# Designing a minibinder against a Sphingomonas ATPase

How can a small protein grip a surface that is mostly polar? This site on a Sphingomonas ATPase combines a β-strand edge, a neighbouring helix, and a mixture of acidic and basic side chains. A binder must replace the hydrogen bonds these groups make with water while fitting their pattern of charge.

Target sequence: MGHIRFGSDQAVLAVVQGDRTDSVSRVILATPRTLFRTFMDAEMLASWRTPDEMTSRISHFEPSVGGGYSMLLRHGQDAPPTAGRTRTREDEIEVRFITLLPDELVVEEVHFLSLDPAFAEPMMLTTRLEPTRDGTKVTLTVSNVPSVMPADDHHDRLAAALRSLARLTE

Starting design, a 70-residue minibinder: GSIVFIKLRPETPPDEAARQRLVEKVRRRAQAGAAEGDPPDRIVIIATKEQIPILEFLRDEIPGVSFHQV

Predicted structure:
């Protein structure tokens, strides 16, 4: 089993034997407080977690440890039928907040609602907020990423999410 | 309940025909994935500061519409 590593100042994509972790980071010109608050409101969260060209539905939003939310992401009808991680043109997920450290750290347990055994185990999405001189270094790290999720596609979606977060908060 | 989020990026103010097409698009998107008879509590249009004024007509046409600026 091998693994592939890429440069350090953007994202580190790593495929580890049996366990895969994908990571991206970006310095955003906003305070950790401003960035942390984007998890505490469904409108703010959706604005950066909903990819362009998609629609999302969020339900049962409870921004507390042990709470969470359900999210259904749908591609437009112009997308190929194979788009989507759980069903035709859909990503259906349940998220639980494991850790909420104000202005510092958010840990989300992410379940894809799929019958495919490749998605049987939850992923863990960690968002770390580290102050810098001019802003905040935001790092998204996803562990237990199923091998069937193409690494380049997943990296691109994480990077796009950080670009959307920057646009929301800067 | 549930909240539906729709990103819209109009380039120019829509004329009357385009406004009606957009109203229909938003209504369809708000119902997608919902159980029959279970409409969302809110429909949130995500748009830029410049786009929101040209989309305000959606508030009058569709119950439960609000805007989130990006």
């Amino acid at each position: 089993m091998g693994h592939i590593r890429f440069g350090s100042d953007q994202a580190v994509l790593a495929v580890v034997q049996g366990d895969r972790t994908d990571s991206v980071s970006r310095v955003i010109l906003a305070t950790p407080r401003t960035l942390f608050r984007t998890f505490m409101d469904a409108e703010m969260l959706a604005s950066w977690r909903t990819p362009d060209e998609m629609t999302s539905r969020i339900s049962h939003f409870e921004p507390s440890v042990g709470g969470g939310y359900s999210m259904l992401l749908r591609h437009g009808q112009d997308a190929p039928p194979t788009a989507g991680r759980t069903r035709t043109r859909e990503d259906e997920i349940e998220v639980r907040f494991i850790t909420l450290l104000p202005d510092e750290l958010v840990v989300e347990e992410v379940h894809f609602l799929s019958l495919d055994p490749a998605f049987a185990e939850p992923m863990m999405l960690t968002t770390r907020l580290e102050p810098t001189r001019d802003g905040t270094k935001v790092t998204l790290t996803v562990s237990n990423v199923p091998s069937v999720m193409p690494a380049d596609d997943h990296h691109d979606r994480l990077a796009a999410a950080l670009r959307s977060l920057a646009r929301l908060t800067e | 309940g549930s909240i539906v989020f729709i990103k819209l990026r109009p380039e120019t103010p829509p004329d009357e025909a385009a406004r009606q097409r957009l109203v229909e698009k938003v209504r369809r998107r708000a119902q997608a994935g919902a159980a029959e008879g279970d409409p969302p509590d809110r429909i949130v249009i995500i748009a830029t500061k410049e786009q929101i004024p040209i989309l305000e007509f959606l508030r009058d046409e569709i119950p439960g519409v609000s805007f989130h600026q990006v």

All structures and outcomes here are predictions from computation, and none has been checked in the laboratory.

At the outset, the binder's first strand pairs with the target's backbone at S56 and I58, and its second strand lies against the target's helix around E43 and S47. Each variant is made from, and compared with, the best design so far, called the reference.

## The first strand and its surroundings

Is the S2E variant a weaker or stronger partner for the target?

Prediction: Much stronger, it appears. The binder's S2 hydrogen-bonds to the target's R57. Glutamate makes this a salt bridge and still rests against the target's R57 and S59. Further along, the binder's K7 gains a backbone hydrogen bond to the target's E53, so the benefit may reflect better strand pairing as well as charge. This variant becomes the reference.

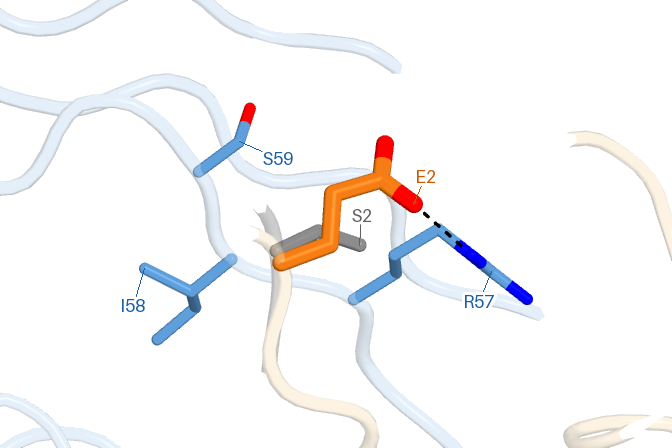
S2E beside the target's R57 and S59, with the old side chain gray, the new one orange and target residues blue. Dashes in these pictures mark polar contacts in a single prediction; a bond that most other predictions lack is treated as absent in the text.

Would trading the reference for F5M+R28Y+R29Y improve our hold on the target?

Prediction: No, a large setback. The binder's F5, in the first strand, nestles among the target's A42, E43, A46 and I58. Methionine shifts toward the target's S47 and T50, abandoning A42 and I58. In the binder's first helix, Y28 gains a hydrogen bond to the target's R74, but Y29 gives up arginine's salt bridge to the target's E53. The blame cannot be divided from this variant alone.

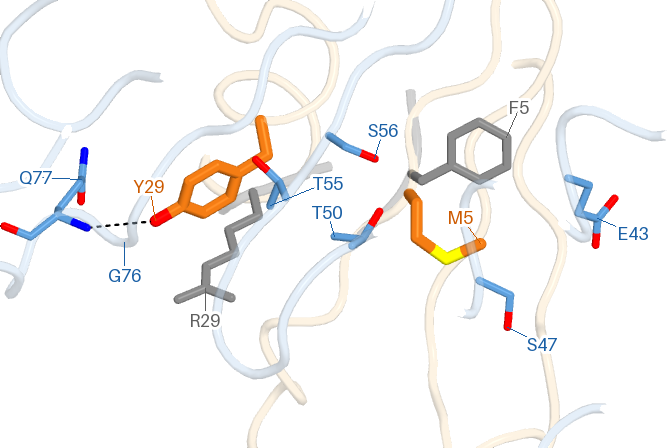
F5M and R29Y near the target's E43, S47, T55 and Q77.

Does the binder bind worse after V70K than the reference does?

Prediction: Yes, far worse. V70, the binder's last residue, only grazes the target's S47, yet with lysine there the complex cannot be modelled reliably. The spot may prefer a nonpolar side chain, although so light a contact does little to explain the drop.

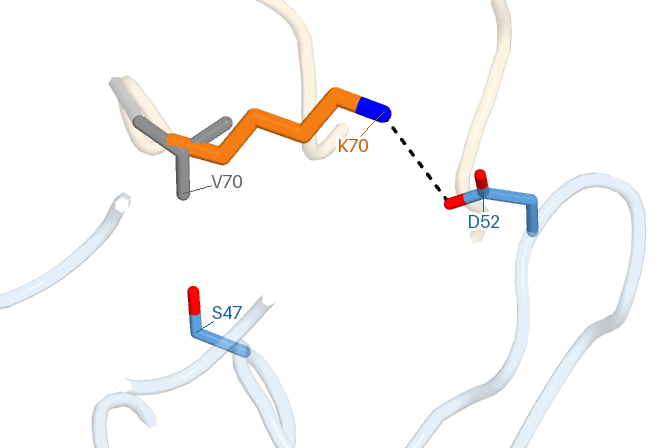
V70K with the target's S47 and D52.

Does K7E make a weaker or stronger partner for the target?

Prediction: Much weaker, it appears. From the first strand, the binder's K7 forms a salt bridge with the target's D52 and hydrogen-bonds to the backbone of the target's S47 and T50. The variant has no dependable modelled position. Glutamate cannot donate those hydrogen bonds and would probably be repelled by D52.

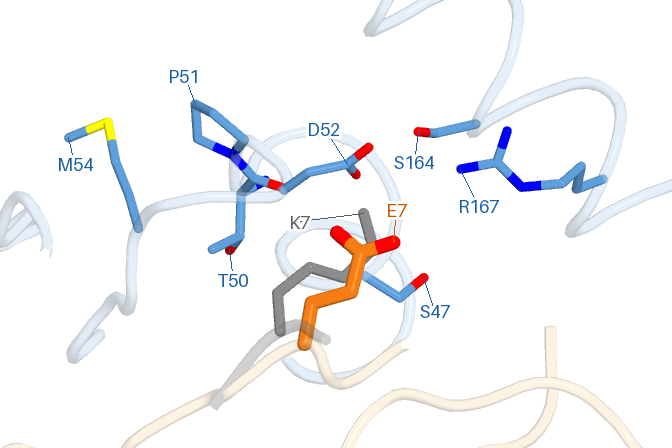
K7E among the target's S47, T50, D52 and R167.

## The binder's first helix and outer strands

Would K25N+R28Y+I46L be an improvement on the reference?

Prediction: No, a large setback. In the binder's first helix, N25 loses lysine's salt bridge to the target's E53, while Y28 merely brushes the target's R74 and Q77. In the second strand, L46 covers the target's A46 and S47 as isoleucine does. The lost charge pair is a suspect, but no swap is isolated.

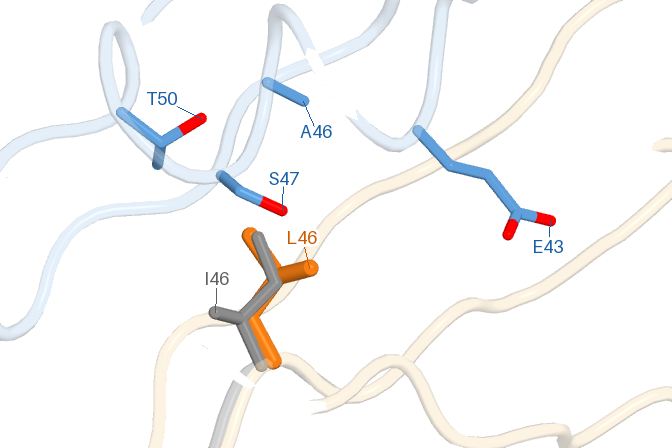
I46L against the target's A46 and S47.

Is binding worse after R29Y alone?

Prediction: Yes, far worse. The binder's R29 engages both the carboxylate and the backbone of the target's E53, whereas the tyrosine variant settles into no trustworthy arrangement. A broad, rigid ring may fit poorly where a flexible chain lies. This swap could be enough to explain the setback of F5M+R28Y+R29Y.

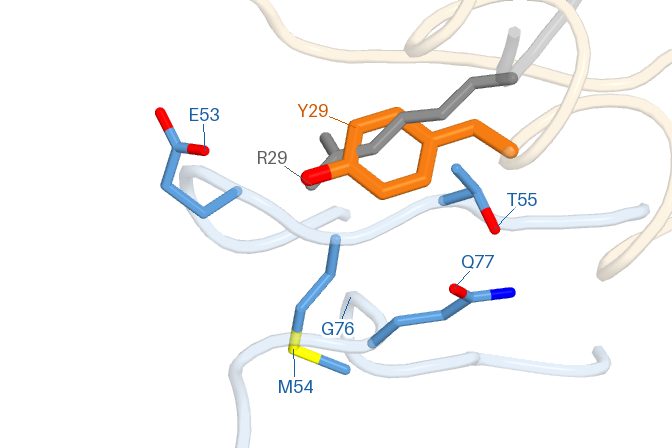
R29Y near the target's E53, M54 and T55.

Is the H68K variant a weaker or stronger partner?

Prediction: Stronger, it appears. H68, on the binder's third strand, rests on the target's E43 and hydrogen-bonds to it. Lysine makes only glancing contact with the target's E43, M44, S47 and L168. A positive charge near E43 may help, but the contacts do not account for the gain. H68K joins the reference.

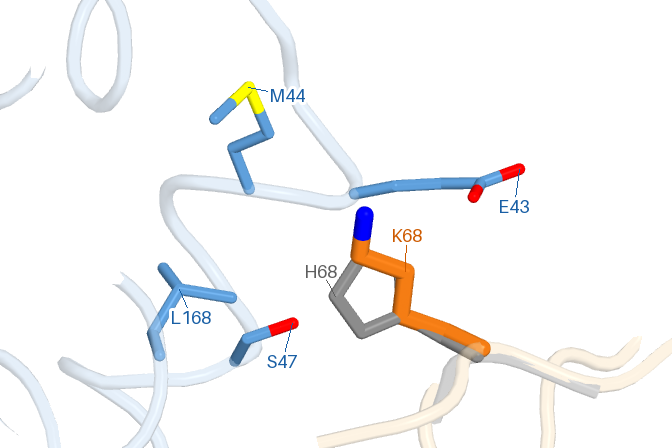
H68K facing the target's E43, M44, S47 and L168.

Would moving to E2S+F57P+V70I improve our hold on the target?

Prediction: Yes, an improvement. The binder's I70 sits against the target's S47, R167 and L168, where valine makes only light contact. The binder's position 57, in its second helix, has no lasting target contact before or after. Restoring S2 returns the salt bridge with the target's R57 to a hydrogen bond, so that bridge is evidently dispensable here. Fuller packing by isoleucine is a plausible cause, though it is not isolated. All three swaps are carried forward.

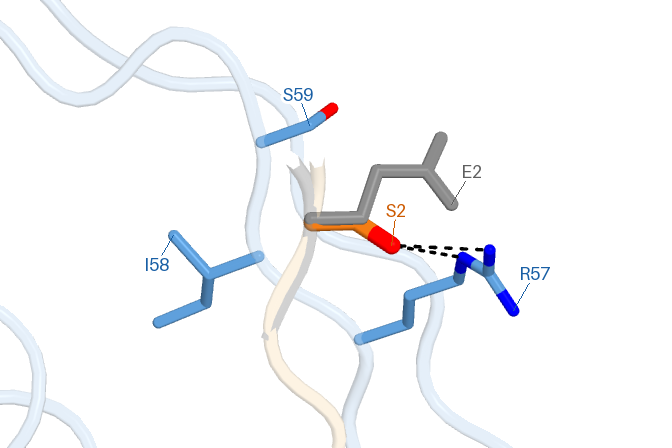
E2S beside the target's R57, I58 and S59.

## Around the target's D52, E53 and R57

Does K25R+R29N+D38M leave the binder worse than the reference?

Prediction: No, it binds about the same. The binder's R25 preserves the salt bridge to the target's E53, while N29 lets go of E53 and skims the target's T55. In a binder loop, M38 keeps aspartate's hydrogen bond to the target's R57, which uses the binder's backbone. One basic partner may be enough for E53. The reference stays.

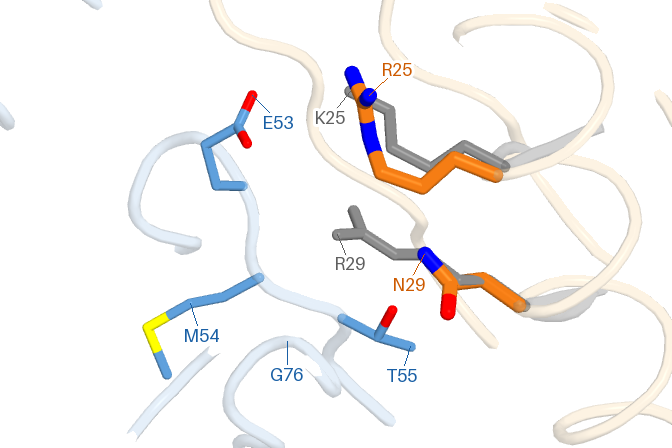
R29N and K25R near the target's E53 and T55.

Applied to the present reference, does K7E give a weaker or stronger partner?

Prediction: Much weaker, it appears. The binder's E7 retains backbone pairing with the target's E53 and M54, but loses lysine's hydrogen bonds to the target's S47, T50 and S164. Its carboxylate also lies near the target's D52, replacing attraction with likely repulsion. Strand pairing alone seems unable to compensate.

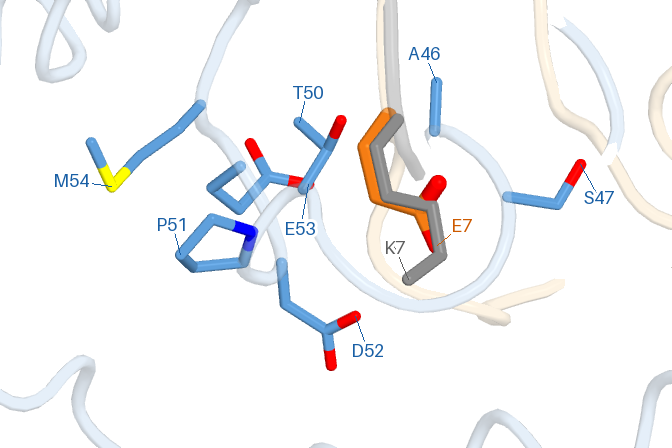
K7E with the target's S47, T50, D52 and M54.

Would K7T improve on the reference?

Prediction: No, a setback. The binder's T7 keeps the strand pairing and hydrogen-bonds to the target's backbone at P51, E53 and M54. However, it forms no salt bridge with the target's D52 and no longer reaches the target's S47 or S164. A neutral hydrogen-bond donor avoids repulsion, which may be why it costs less than glutamate.

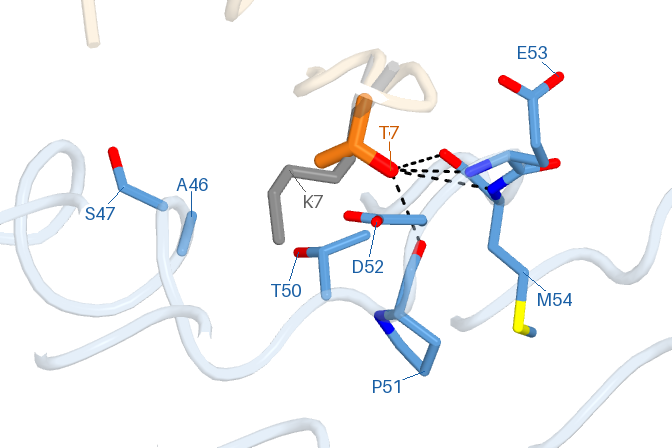
K7T beside the target's T50, P51, E53 and M54.

Is the binder worse after K7D?

Prediction: Yes, far worse. No credible bound arrangement emerges. Aspartate is shorter than the binder's K7 and would offer negative charge to the target's D52 and nearby backbone oxygens, probably repeating glutamate's mismatch.

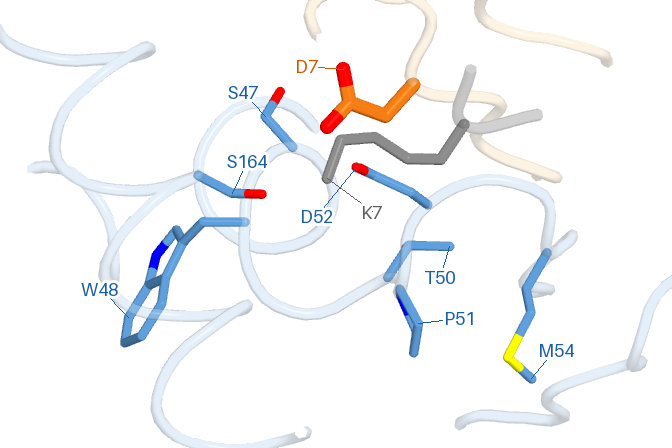
K7D laid onto the reference's pose, near the target's S47, T50 and D52.

Is R9E+E36R+P40V a weaker or stronger partner for the target?

Prediction: Weaker, it appears. All three swaps lie in binder loops. E9 brings negative charge near the target's D52 and E53. R36 forfeits glutamate's salt bridges with the target's R57 and R74 and approaches the like charges of R57 and R87, though it pairs with the target's E90. V40 has less contact with the target's R57 than proline does. Mismatched charges are a likely cause, but the individual costs are unknown.

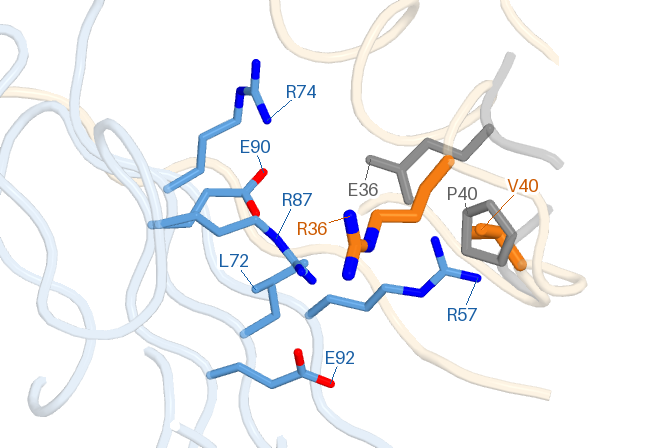
E36R and P40V near the target's R57, R74, R87 and E90.

## Side chains along the paired strands

Would adopting I6M improve our hold on the target?

Prediction: No, a setback. At the binder's position 6, both side chains only brush the target's M54 and T55. The binder's R29 loses its hydrogen bond to the backbone of the target's E53, but the contacts offer no clear explanation. Isoleucine's β-branched shape may simply support the strand better.

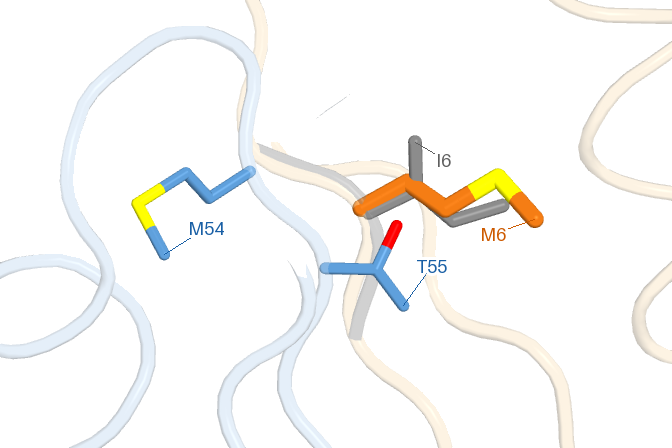
I6M next to the target's M54 and T55.

Does the binder fare worse after R29M?

Prediction: No, it binds about the same. The binder's M29 gives up arginine's bonds to the target's E53 and leans on the target's M54 instead. Together with the asparagine variant, this suggests that tyrosine's trouble lies in its shape more than in the missing charge. The reference keeps R29.

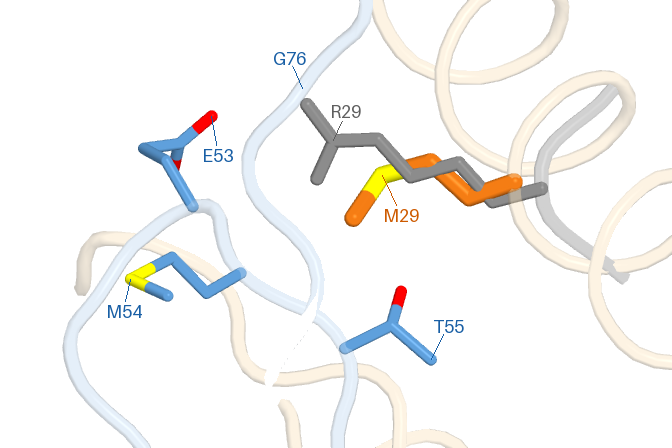
R29M near the target's E53, M54 and T55.

Is the I46V variant a weaker or stronger partner?

Prediction: Apparently neither. The binder's smaller V46 still covers the target's S47 but loses touch with the target's A46, and the binder's F5 slips off the target's A42. Valine remains nonpolar and β-branched, which seems sufficient. The swap is not kept.

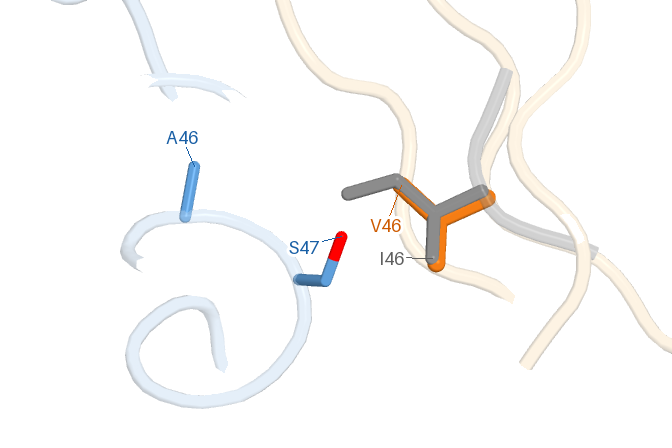
I46V facing the target's A46 and S47.

Would I3Q be an improvement on the reference?

Prediction: No, it is a lateral change. The binder's position 3 meets the target's I58 through a backbone hydrogen bond, which glutamine makes just as isoleucine does. That probably explains the tolerance, and the reference stands.

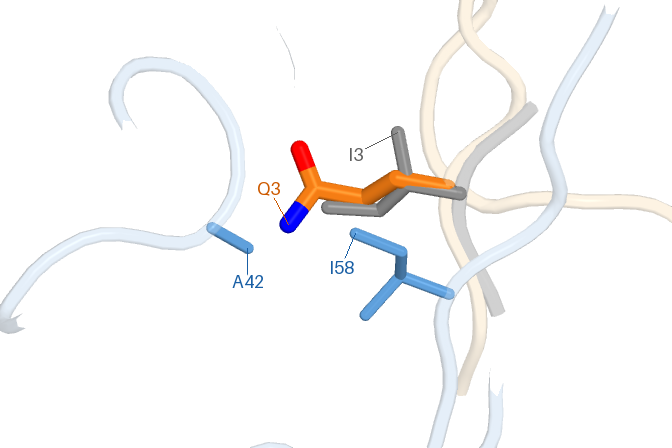
I3Q near the target's A42 and I58.

Is binding worse after K7F than with the reference?

Prediction: Yes, far worse. The variant cannot be placed on the target with any certainty. Phenylalanine at the binder's position 7 has neither a charge for the target's D52 nor a donor for the surrounding oxygens, so nonpolar bulk seems a poor substitute for lysine.

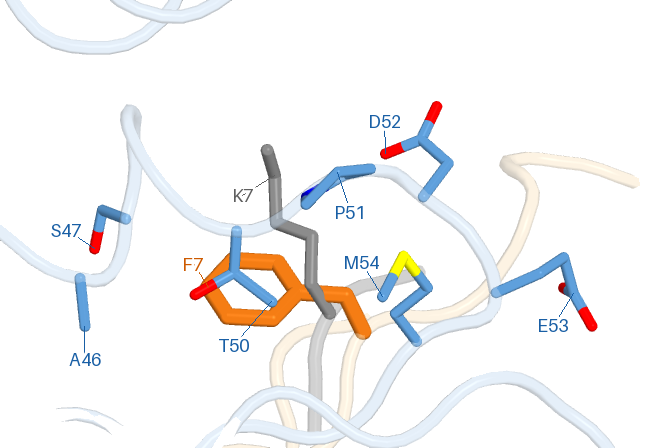
K7F among the target's S47, T50, P51 and D52.

## The whole interface

The best design overall comes from E2S+F57P+V70I and differs from the start by F57P+H68K+V70I. It is predicted to bind far better than the starting design, and its modelled interface is well defined.

Final sequence: GSIVFIKLRPETPPDEAARQRLVEKVRRRAQAGAAEGDPPDRIVIIATKEQIPILEPLRDEIPGVSFKQI

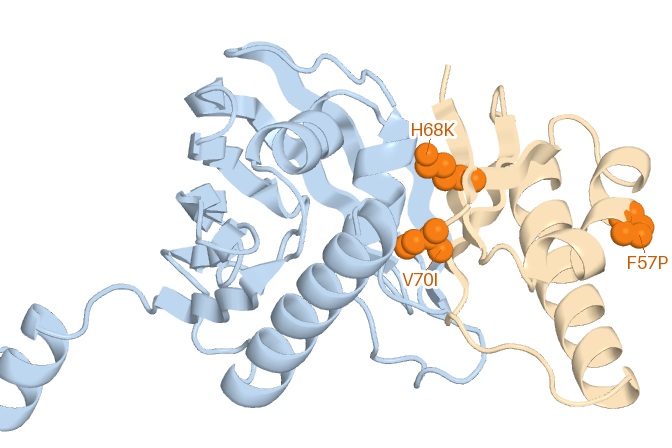
The final complex, with the target pale blue, the binder pale orange and side chains that differ from the start as orange spheres.

The predictions favor a binder strand paired with the target's edge from E53 to I58, with lysine at binder position 7. That long, positive side chain serves the target's D52 and the oxygens of its S47, T50 and S164. Every replacement tried does worse, especially acidic or aromatic ones.

Around this anchor, they favor isoleucine at binder position 6, isoleucine or valine at 46, and lysine over histidine at 68. Position 70 appears to suit a nonpolar residue against the target's S47 and L168, and lysine is best avoided there. The binder's F5 on the target's A42, A46 and I58 is worth keeping, though it is never changed alone.

With the same caveat, the predictions favor a basic residue at binder position 25 for the target's E53, an acidic one at 36 for the target's R57 and R74, and no acid at 9. Position 2 can meet the target's R57 with serine or glutamate, and position 3 tolerates glutamine. Position 29 accepts arginine, methionine and apparently asparagine, but tyrosine should be avoided.